The target was an integrase-like protein from Flavobacteriaceae, possibly a single domain of it: MKIHILFVLSKGEINSKGLCPIRCRITYNKKRKAFNTGLFVSPKYWNSRKQKILDSFEKSEFSNKQLSLISNAINQAFLILQIQEKDFTVEDVYKLYKGEKLEKEYHTVECFESYLEELKSLIGIDLKQSTWNKFYYVKNDLVSFMLIKERKLDIINRFFGIILA

The starting design was a 79-residue minibinder: SEVEELKEKIDELDISKEAKRLLKRFVRLGAGRDIKAMEQAQKDLKDYIENNPIDKENRKFFYIFVAELNLKIIILQNQ

Here is the predicted structure of the unmutated complex.
Amino acid sequence: MKIHILFVLSKGEINSKGLCPIRCRITYNKKRKAFNTGLFVSPKYWNSRKQKILDSFEKSEFSNKQLSLISNAINQAFLILQIQEKDFTVEDVYKLYKGEKLEKEYHTVECFESYLEELKSLIGIDLKQSTWNKFYYVKNDLVSFMLIKERKLDIINRFFGIILA
Amino acid sequence: SEVEELKEKIDELDISKEAKRLLKRFVRLGAGRDIKAMEQAQKDLKDYIENNPIDKENRKFFYIFVAELNLKIIILQNQ
């Protein structure tokens, strides 16, 4: 049984600049899941048969590369689930694809661990061991709380970026 | 701005109006240097958590905000 990946335009959602969102639709075992790619195109520059943006459109090279990366990531998620040899749905494929993408951007703990390593050389110079231990407790609290929905995780990572800026 | 964009994302959450206001205060304070205000904001959010029915996921979410703001306080205290 194979997964089918199709990029489609959401023509009912054309914005004021004449750009249409590109959605990704995945089909597996007679079930479908669709999601926004985050990419936009003017409908007259979209070739649905070739599944690509025409070269005459601004940023077509970048956007076509992004579409290919999405397709590859979905196929990778599908293969991972097949290897596990248990029943799965198209929703499970999407969740794994989405989790792998978020894992690349999920870095609050890893960024803080890197920061802690940078501070370690200052112990005994500008930084007390007890102060470093307080940072370590913050890291441990974050690790213990990481079972959170995608939207809330995005908010947490963005807040982390603000406090470190 | 990053602060305003994040406030908008907080407004989209399925949480109380008071929780949204408290978290948006964290976002504003996290971009600044006012430790005293940060400590008060942490107390206010902890008081909200203790005095309201909140599911496990949202409780974890709120405490992570407390922990991240505490990180900011520690950074500022060591500058």
């Amino acid at each position: 049984m194979k997964i089918h990946i199709l990029f489609v335009l959401s023509k009912g959602e054309i914005n004021s600049k004449g750009l249409c969102p590109i959605r990704c639709r995945i089909t597996y075992n007679k079930k479908r899941k669709a999601f926004n790619t985050g990419l936009f195109v003017s409908p007259k520059y979209w070739n649905s048969r070739k599944q690509k943006i025409l070269d005459s459109f601004e940023k077509s090279e970048f956007s076509n590369k992004q579409l290919s990366l999405i397709s590859n990531a979905i196929n990778q998620a599908f293969l991972i689930l097949q290897i596990q040899e248990k029943d799965f749905t198209v929703e499970d494929v999407y969740k794994l694809y989405k989790g792998e993408k978020l894992e690349k951007e999920y870095h609050t703990v890893e960024c803080f661990e890197s920061y802690l390593e940078e501070l370690k050389s200052l112990i005994g110079i500008d930084l007390k061991q007890s102060t470093w231990n307080k940072f370590y407790y913050v890291k441990n609290d974050l690790v213990s709380f990481m079972l959170i929905k995608e939207r809330k995780l995005d908010i947490i990572n963005r807040f982390f970026g603000i406090i470190l800026a | 701005s990053e602060v305003e964009e994040l406030k908008e994302k907080i407004d989209e959450l399925d949480i109380s109006k008071e929780a949204k206001r408290l978290l948006k205060r964290f976002v504003r304070l996290g971009a600044g240097r006012d430790i005293k205000a940060m400590e008060q904001a942490q107390k206010d959010l902890k008081d909200y958590i203790e005095n309201n029915p909140i599911d496990k996921e949202n409780r974890k979410f709120f405490y992570i905000f407390v922990a991240e703001l505490n990180l900011k306080i520690i950074i500022l205290q060591n500058q």

The site was a largely helical surface of the target, where Ile155, Ile156, Phe159 and Phe160 formed a hydrophobic patch bordered by charged Lys152, Asp154 and Arg158. The binder laid its fourth helix across this patch, toward target Phe135 and Leu127, while its first helix covered target Ile155 and Arg158. All structures and binding outcomes described here were computed, not measured. Mutations were made in the binder, each time on the running best, initially the starting design.

The mutant Lys9→Glu/Phe26→Met/Phe61→Leu/Glu68→Asp left predicted affinity about the same and was not kept. Glu9, in the first helix, replaced a salt bridge to target Asp154 with a like-charge approach, but removed the positive charge beside target Arg158. Met26, in the second helix, only grazed target Phe159. In the fourth, Leu61 and Asp68 reached less of the hydrophobic patch than their predecessors. The binder resettled, with Val27 meeting target Phe159, which may have offset the losses.

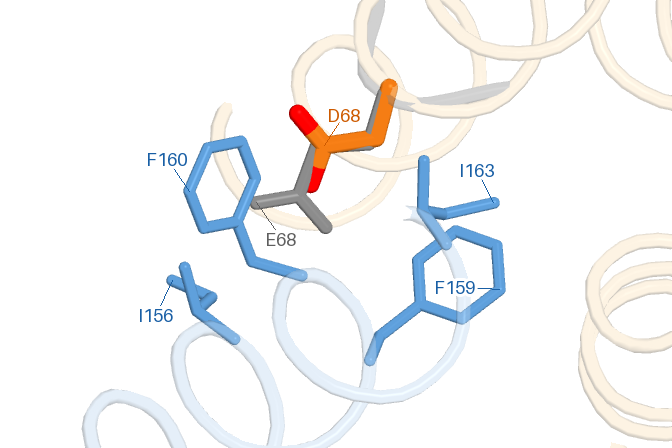
Glu68→Asp near target Ile156, Phe159, Phe160 and Ile163, with the old side chain in gray, the new in orange and target residues in blue. Dashes in these pictures mark polar contacts in a single prediction; only those that persist from model to model count as bonds in the text.

Phe61→Leu/Glu68→Phe/Asn78→Ser was predicted to be tolerated, without gain, and was set aside. Glu68 had lain against target Phe159 and Phe160; the phenyl ring also reached target Phe112, Leu142, Ile156 and Ile163, a natural setting for a nonpolar group. However, Leu61 lost target Lys152 and Ile155, and Ser78 lost target Leu127. Gains and losses may have cancelled.

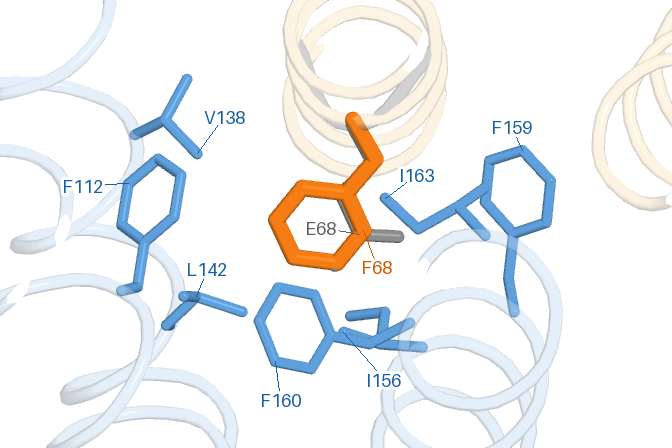
Glu68→Phe among target Phe112, Leu142, Ile156, Phe159 and Phe160.

With Gly30→Trp/Asn58→Trp/Ile74→Trp, predicted affinity was lower, and the mutant was discarded. Gly30 had sat at the fringe of target Phe159, Ile162 and Ile163, Asn58 had hydrogen-bonded to target Lys152, and Ile74 had rested on target Phe135. The bulky indoles may have crowded the interface, but the complex could not be modelled reliably enough to tell.

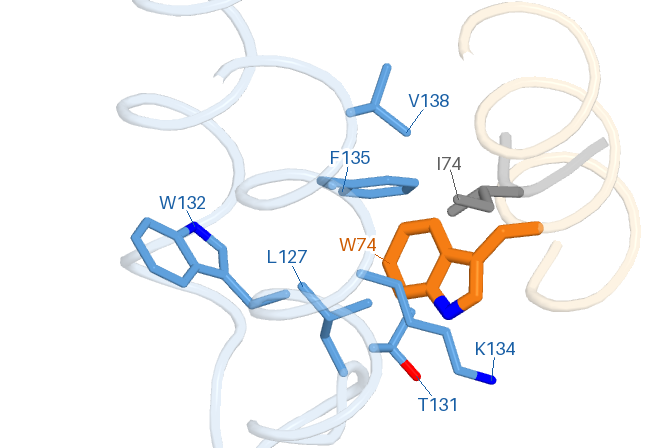
Ile74→Trp, overlaid on the earlier pose, near target Leu127, Trp132 and Phe135.

Tyr63→Leu/Val66→Leu/Glu68→Phe gave much higher predicted affinity and became the running best. Tyr63 had only brushed the target, and Val66 had made no lasting contact. In an altered binding position, Leu63 met target Gln82 and Ile83, and Leu66 met target Leu79, bringing another target helix into the interface. Phe68 lay among target Lys139, Ile156, Phe159, Phe160 and Ile163, and binder Asp47 gained a salt bridge to target Lys2. Broader hydrophobic burial was a plausible cause, although no single mutation could be credited.

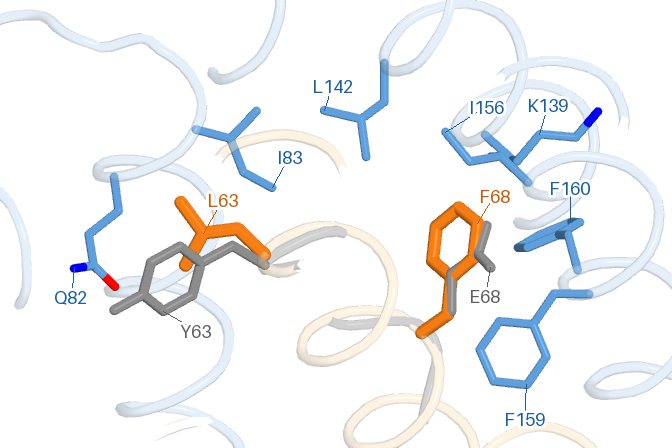
Tyr63→Leu and Glu68→Phe with target Gln82, Ile83, Ile156, Phe159 and Phe160.

Ala67→Phe was predicted to be advantageous and was carried forward. Alanine, midway along the fourth helix, had touched target Leu79 and made a backbone hydrogen bond to target Gln76. The ring spanned target Gln76, Leu79, Ile80, Val138 and Leu142. It probably filled a mostly nonpolar space that a methyl group could not, outweighing the loss of that hydrogen bond and of contacts from binder Glu50 and Asn78.

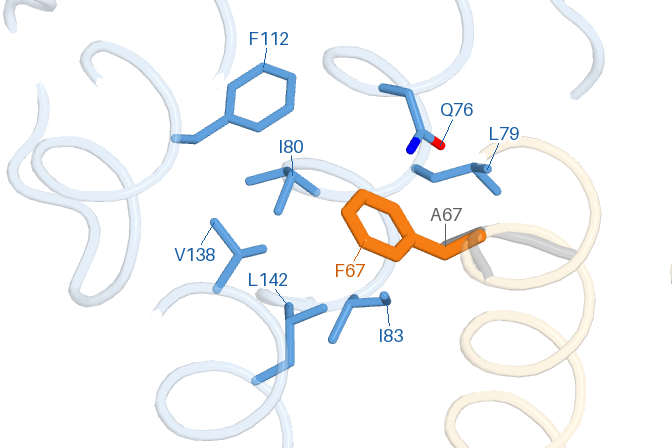
Ala67→Phe among target Gln76, Leu79, Ile80, Val138 and Leu142.

Predicted affinity was much lower for Lys56→Arg/Lys60→Gln/Asn78→Ser, which was dropped. Both lysines, near the start of the fourth helix, had contacted target Glu85, Lys60 through a salt bridge. Their replacements merely skimmed target Phe145, and Ser78 gave up the contact Asn78 had made with target Leu122. The binder moved, pulling Leu63 off target Gln82 and Ile83. Changing both ends of the helix together may have unseated it.

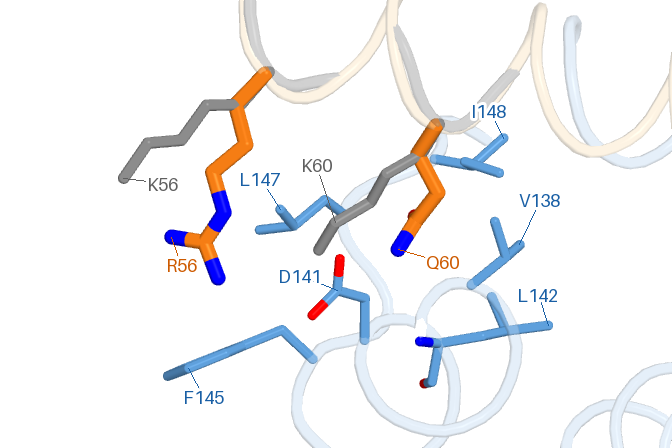
Lys56→Arg and Lys60→Gln near target Leu142, Phe145 and Ile148.

Lys9→Glu/Lys60→Gln/Phe61→Met was also predicted to be severely damaging and was rejected. It removed the charges that had paired with target Asp154 and Glu85, along with the ring that had covered target Lys152, Ile155 and Ile156. No dependable binding geometry emerged, so the contribution of each change remained unknown.

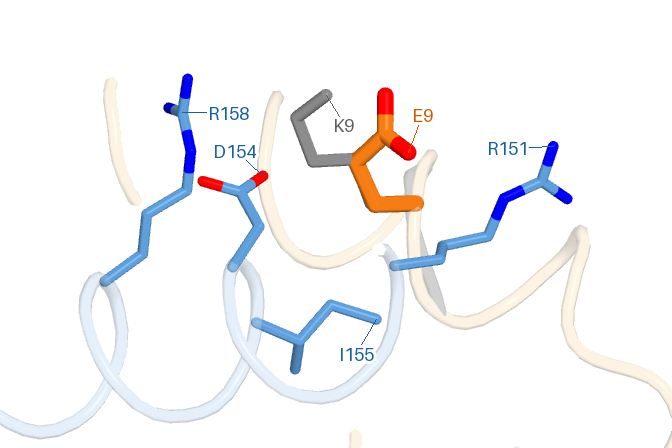
Lys9→Glu, overlaid on the earlier pose, near target Arg151, Asp154, Ile155 and Arg158.

For Leu6→Tyr/Lys9→Leu/Asn70→Arg, predicted affinity fell sharply, and the running best stood. Leu6 had fitted against target Ile155, Arg158 and Phe159, Lys9 had paired with target Asp154, and Asn70 had hydrogen-bonded to target Gln76 and the backbone of target Asn72. Tyrosine and arginine may have been too large for these places, but the mutant's placement was too uncertain to show it.

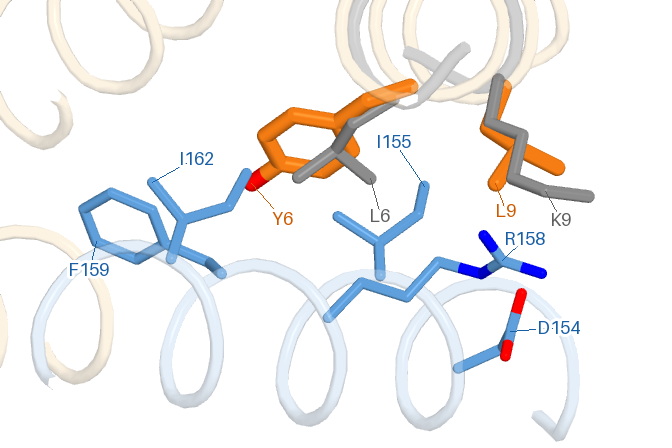
Leu6→Tyr and Lys9→Leu, overlaid on the earlier pose, near target Asp154, Ile155, Arg158 and Phe159.

Lys56→Arg alone was predicted to be neutral and was not retained. Arginine kept the lysine's contact with target Glu85 and added a salt bridge to it. Ion pairs at an interface edge compete with water, which may explain why this one added so little.

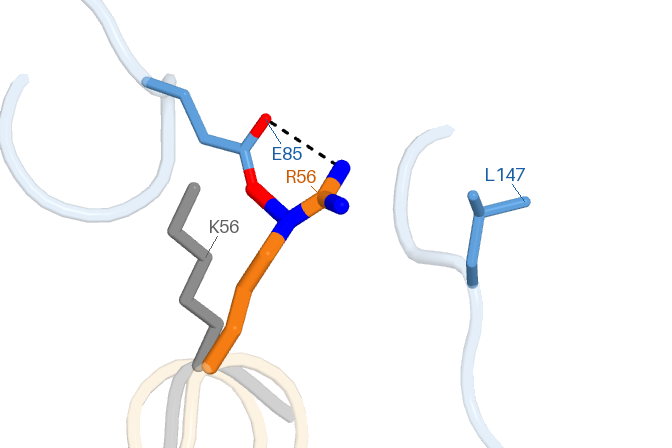
Lys56→Arg beside target Glu85 and Leu147.

Gly30→Tyr lowered predicted affinity greatly and was discarded. Where glycine had scarcely reached target Phe159, Ile162 and Ile163, tyrosine pressed against them, and binder Val27 and Glu50 gained contacts too. These contacts did not explain the outcome. A large ring may have strained the second helix or its fit to the target, consistent with the earlier mutant containing Trp30.

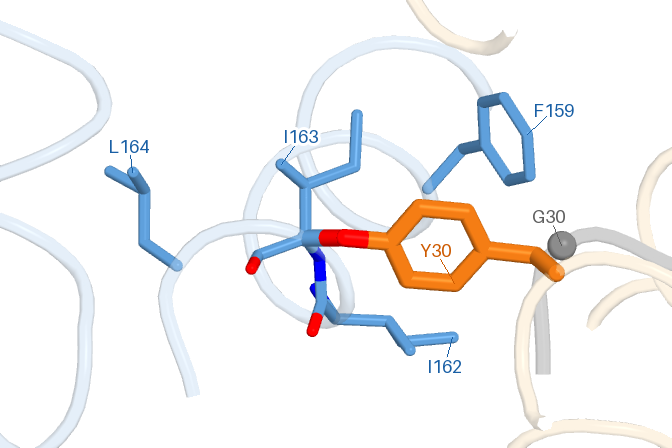
Gly30→Tyr next to target Phe159, Ile162, Ile163 and Leu164.

The combination Glu57→Gln/Phe61→Met/Ile73→His was predicted to be very damaging and was not adopted. Glu57 had formed a salt bridge with target Lys152 and a hydrogen bond to the backbone of target Lys149; uncharged Gln57 held neither. Met61 left the ring's former place on target Lys152, Ile155 and Ile156. His73 gained a hydrogen bond to target Asn72, but the binder was displaced and Phe67 lost target Val138. Loss of the acidic anchor may have contributed.

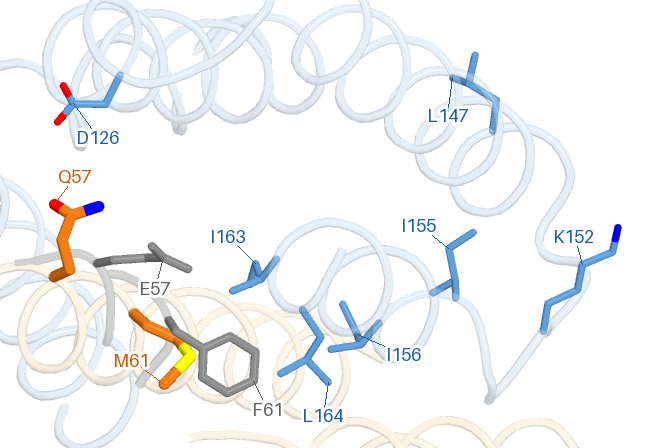
Glu57→Gln and Phe61→Met with target Lys152, Ile155, Ile156 and Ile163.

A much lower predicted affinity also ruled out Glu2→His/Glu57→Lys/Arg59→Glu/Phe65→Gly. His2 lacked the salt bridge Glu2 had made to target Arg158. Lys57 reversed the charge that had suited target Lys152 and made no stable contact. Gly65 removed a ring from target Ile155 and Phe159, and glycine also tends to weaken helices. The binder took up a different position, where a new salt bridge from Glu59 to target Lys134 apparently could not compensate.

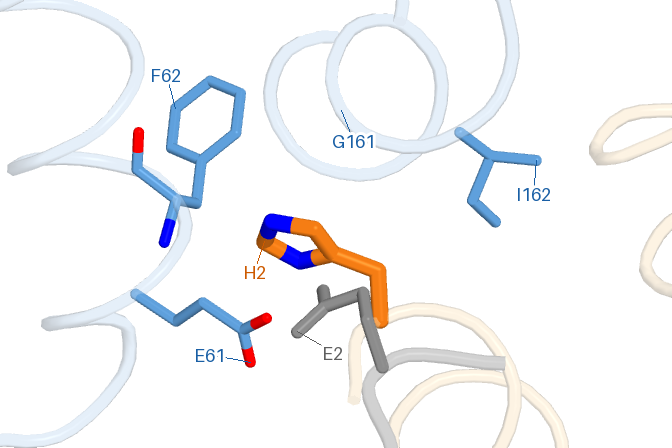
Glu2→His near target Glu61, Phe62, Gly161 and Ile162.

Lys46→Gln/Lys56→Arg/Lys60→Gln/Phe61→Met had higher predicted affinity and became the running best. Gln60 exchanged the salt bridge to target Glu85 for a hydrogen bond to the backbone of target Ile83, while Arg56 paired with Glu85. Met61 retained target Lys152 and Ile156, and binder Ile64 regained target Leu142. Gln46, in the third helix, made only marginal contact, but removing a positive charge near target Lys2 may have helped binder Glu50 approach it. Arg56, Gln60 and Met61 had all appeared in much poorer mutants, so their effects seemed to depend on the accompanying changes.

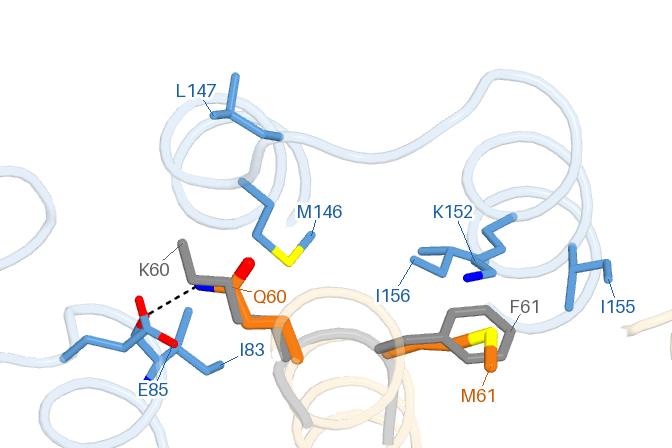
Lys60→Gln and Phe61→Met with target Ile83, Glu85, Met146, Lys152 and Ile156.

Gln60→Arg/Leu63→Tyr/Phe67→Arg/Phe68→Asn was predicted to be highly damaging and was rejected, with no credible bound arrangement found. Gln60 and Leu63 had both engaged target Ile83, while the phenylalanines had occupied the hydrophobic center. Putting charged and polar groups there would be expected to cost both packing and the energy of stripping away their water.

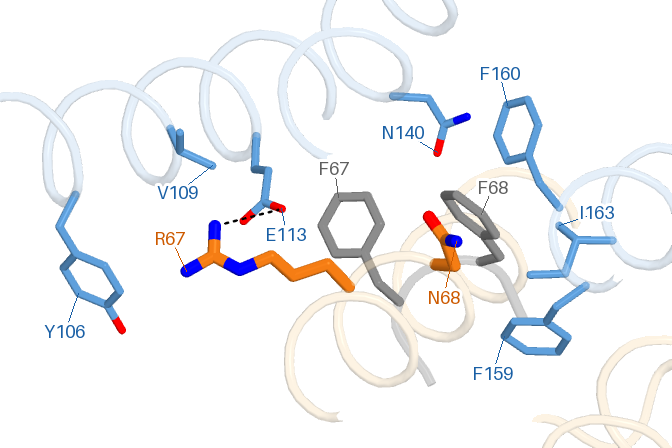
Phe67→Arg and Phe68→Asn, shown with target Tyr106, Glu113, Asn140, Phe159 and Phe160.

Predicted affinity was lower with Phe26→Met/Phe67→Ile/Phe68→Asn, so it was not kept. Met26 had little hold on target Phe159, where Phe26 had rested. Ile67 touched target Leu79 and restored the backbone hydrogen bond to target Gln76, but fell short of target Ile80, Tyr115, Val138 and Leu142. Asn68 kept target Phe159 but lost Lys139, Ile156 and Phe160. The smaller side chains probably left the center underfilled.

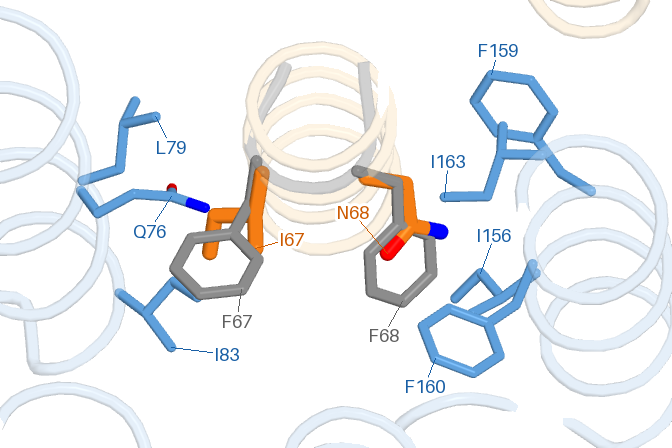
Phe67→Ile and Phe68→Asn with target Gln76, Leu79, Ile156, Phe159 and Phe160.

Lys9→Glu by itself was predicted to be tolerated, and the running best was unchanged. Glu9 still touched target Ile155, losing both the salt bridge to target Asp154 and the like-charge approach to target Arg158. Between oppositely charged neighbors, neither charge seemed to have a clear advantage.

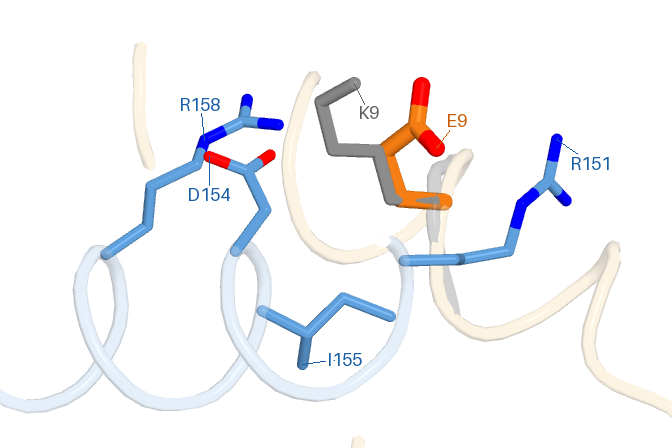
Lys9→Glu near target Arg151, Asp154, Ile155 and Arg158.

The best design overall carried Lys46→Gln/Lys56→Arg/Lys60→Gln/Phe61→Met/Tyr63→Leu/Val66→Leu/Ala67→Phe/Glu68→Phe. It had a confidently modelled interface and much higher predicted affinity than the starting design.

Its sequence was: SEVEELKEKIDELDISKEAKRLLKRFVRLGAGRDIKAMEQAQKDLQDYIENNPIDRENRQMFLIFLFFLNLKIIILQNQ

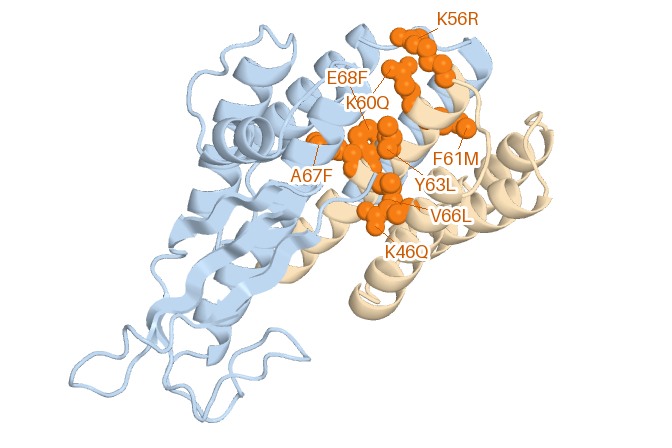
The final complex, with the target in pale blue, the binder in pale orange and side chains that differ from the start as orange spheres.

The predictions favored a binder whose fourth helix presented a broad hydrophobic face. The clearest single preference was for Phe67, filling the space between target Leu79, Ile80, Val138 and Leu142. Beside it, the best design placed Phe68 on target Ile156, Phe159 and Phe160, and Leu63 and Leu66 on target Ile83 and Leu79, although these were introduced together. Nonpolar Leu6, Met61, Ile64, Phe65, Leu71 and Ile75 completed the binder's contact surface.

At the rim, the predictions favored designs that kept acidic Glu57 by target Lys152, and Arg56 with Gln60 near target Glu85 and Ile83 in the right combination. Binder position 9 accepted either charge. They disfavored large aromatics at binder position 30, and combinations that put smaller or polar residues at 67 and 68 or removed the acid at 57. Added contacts and salt bridges did not reliably raise predicted affinity; filling the hydrophobic center while preserving the polar rim appeared to matter more.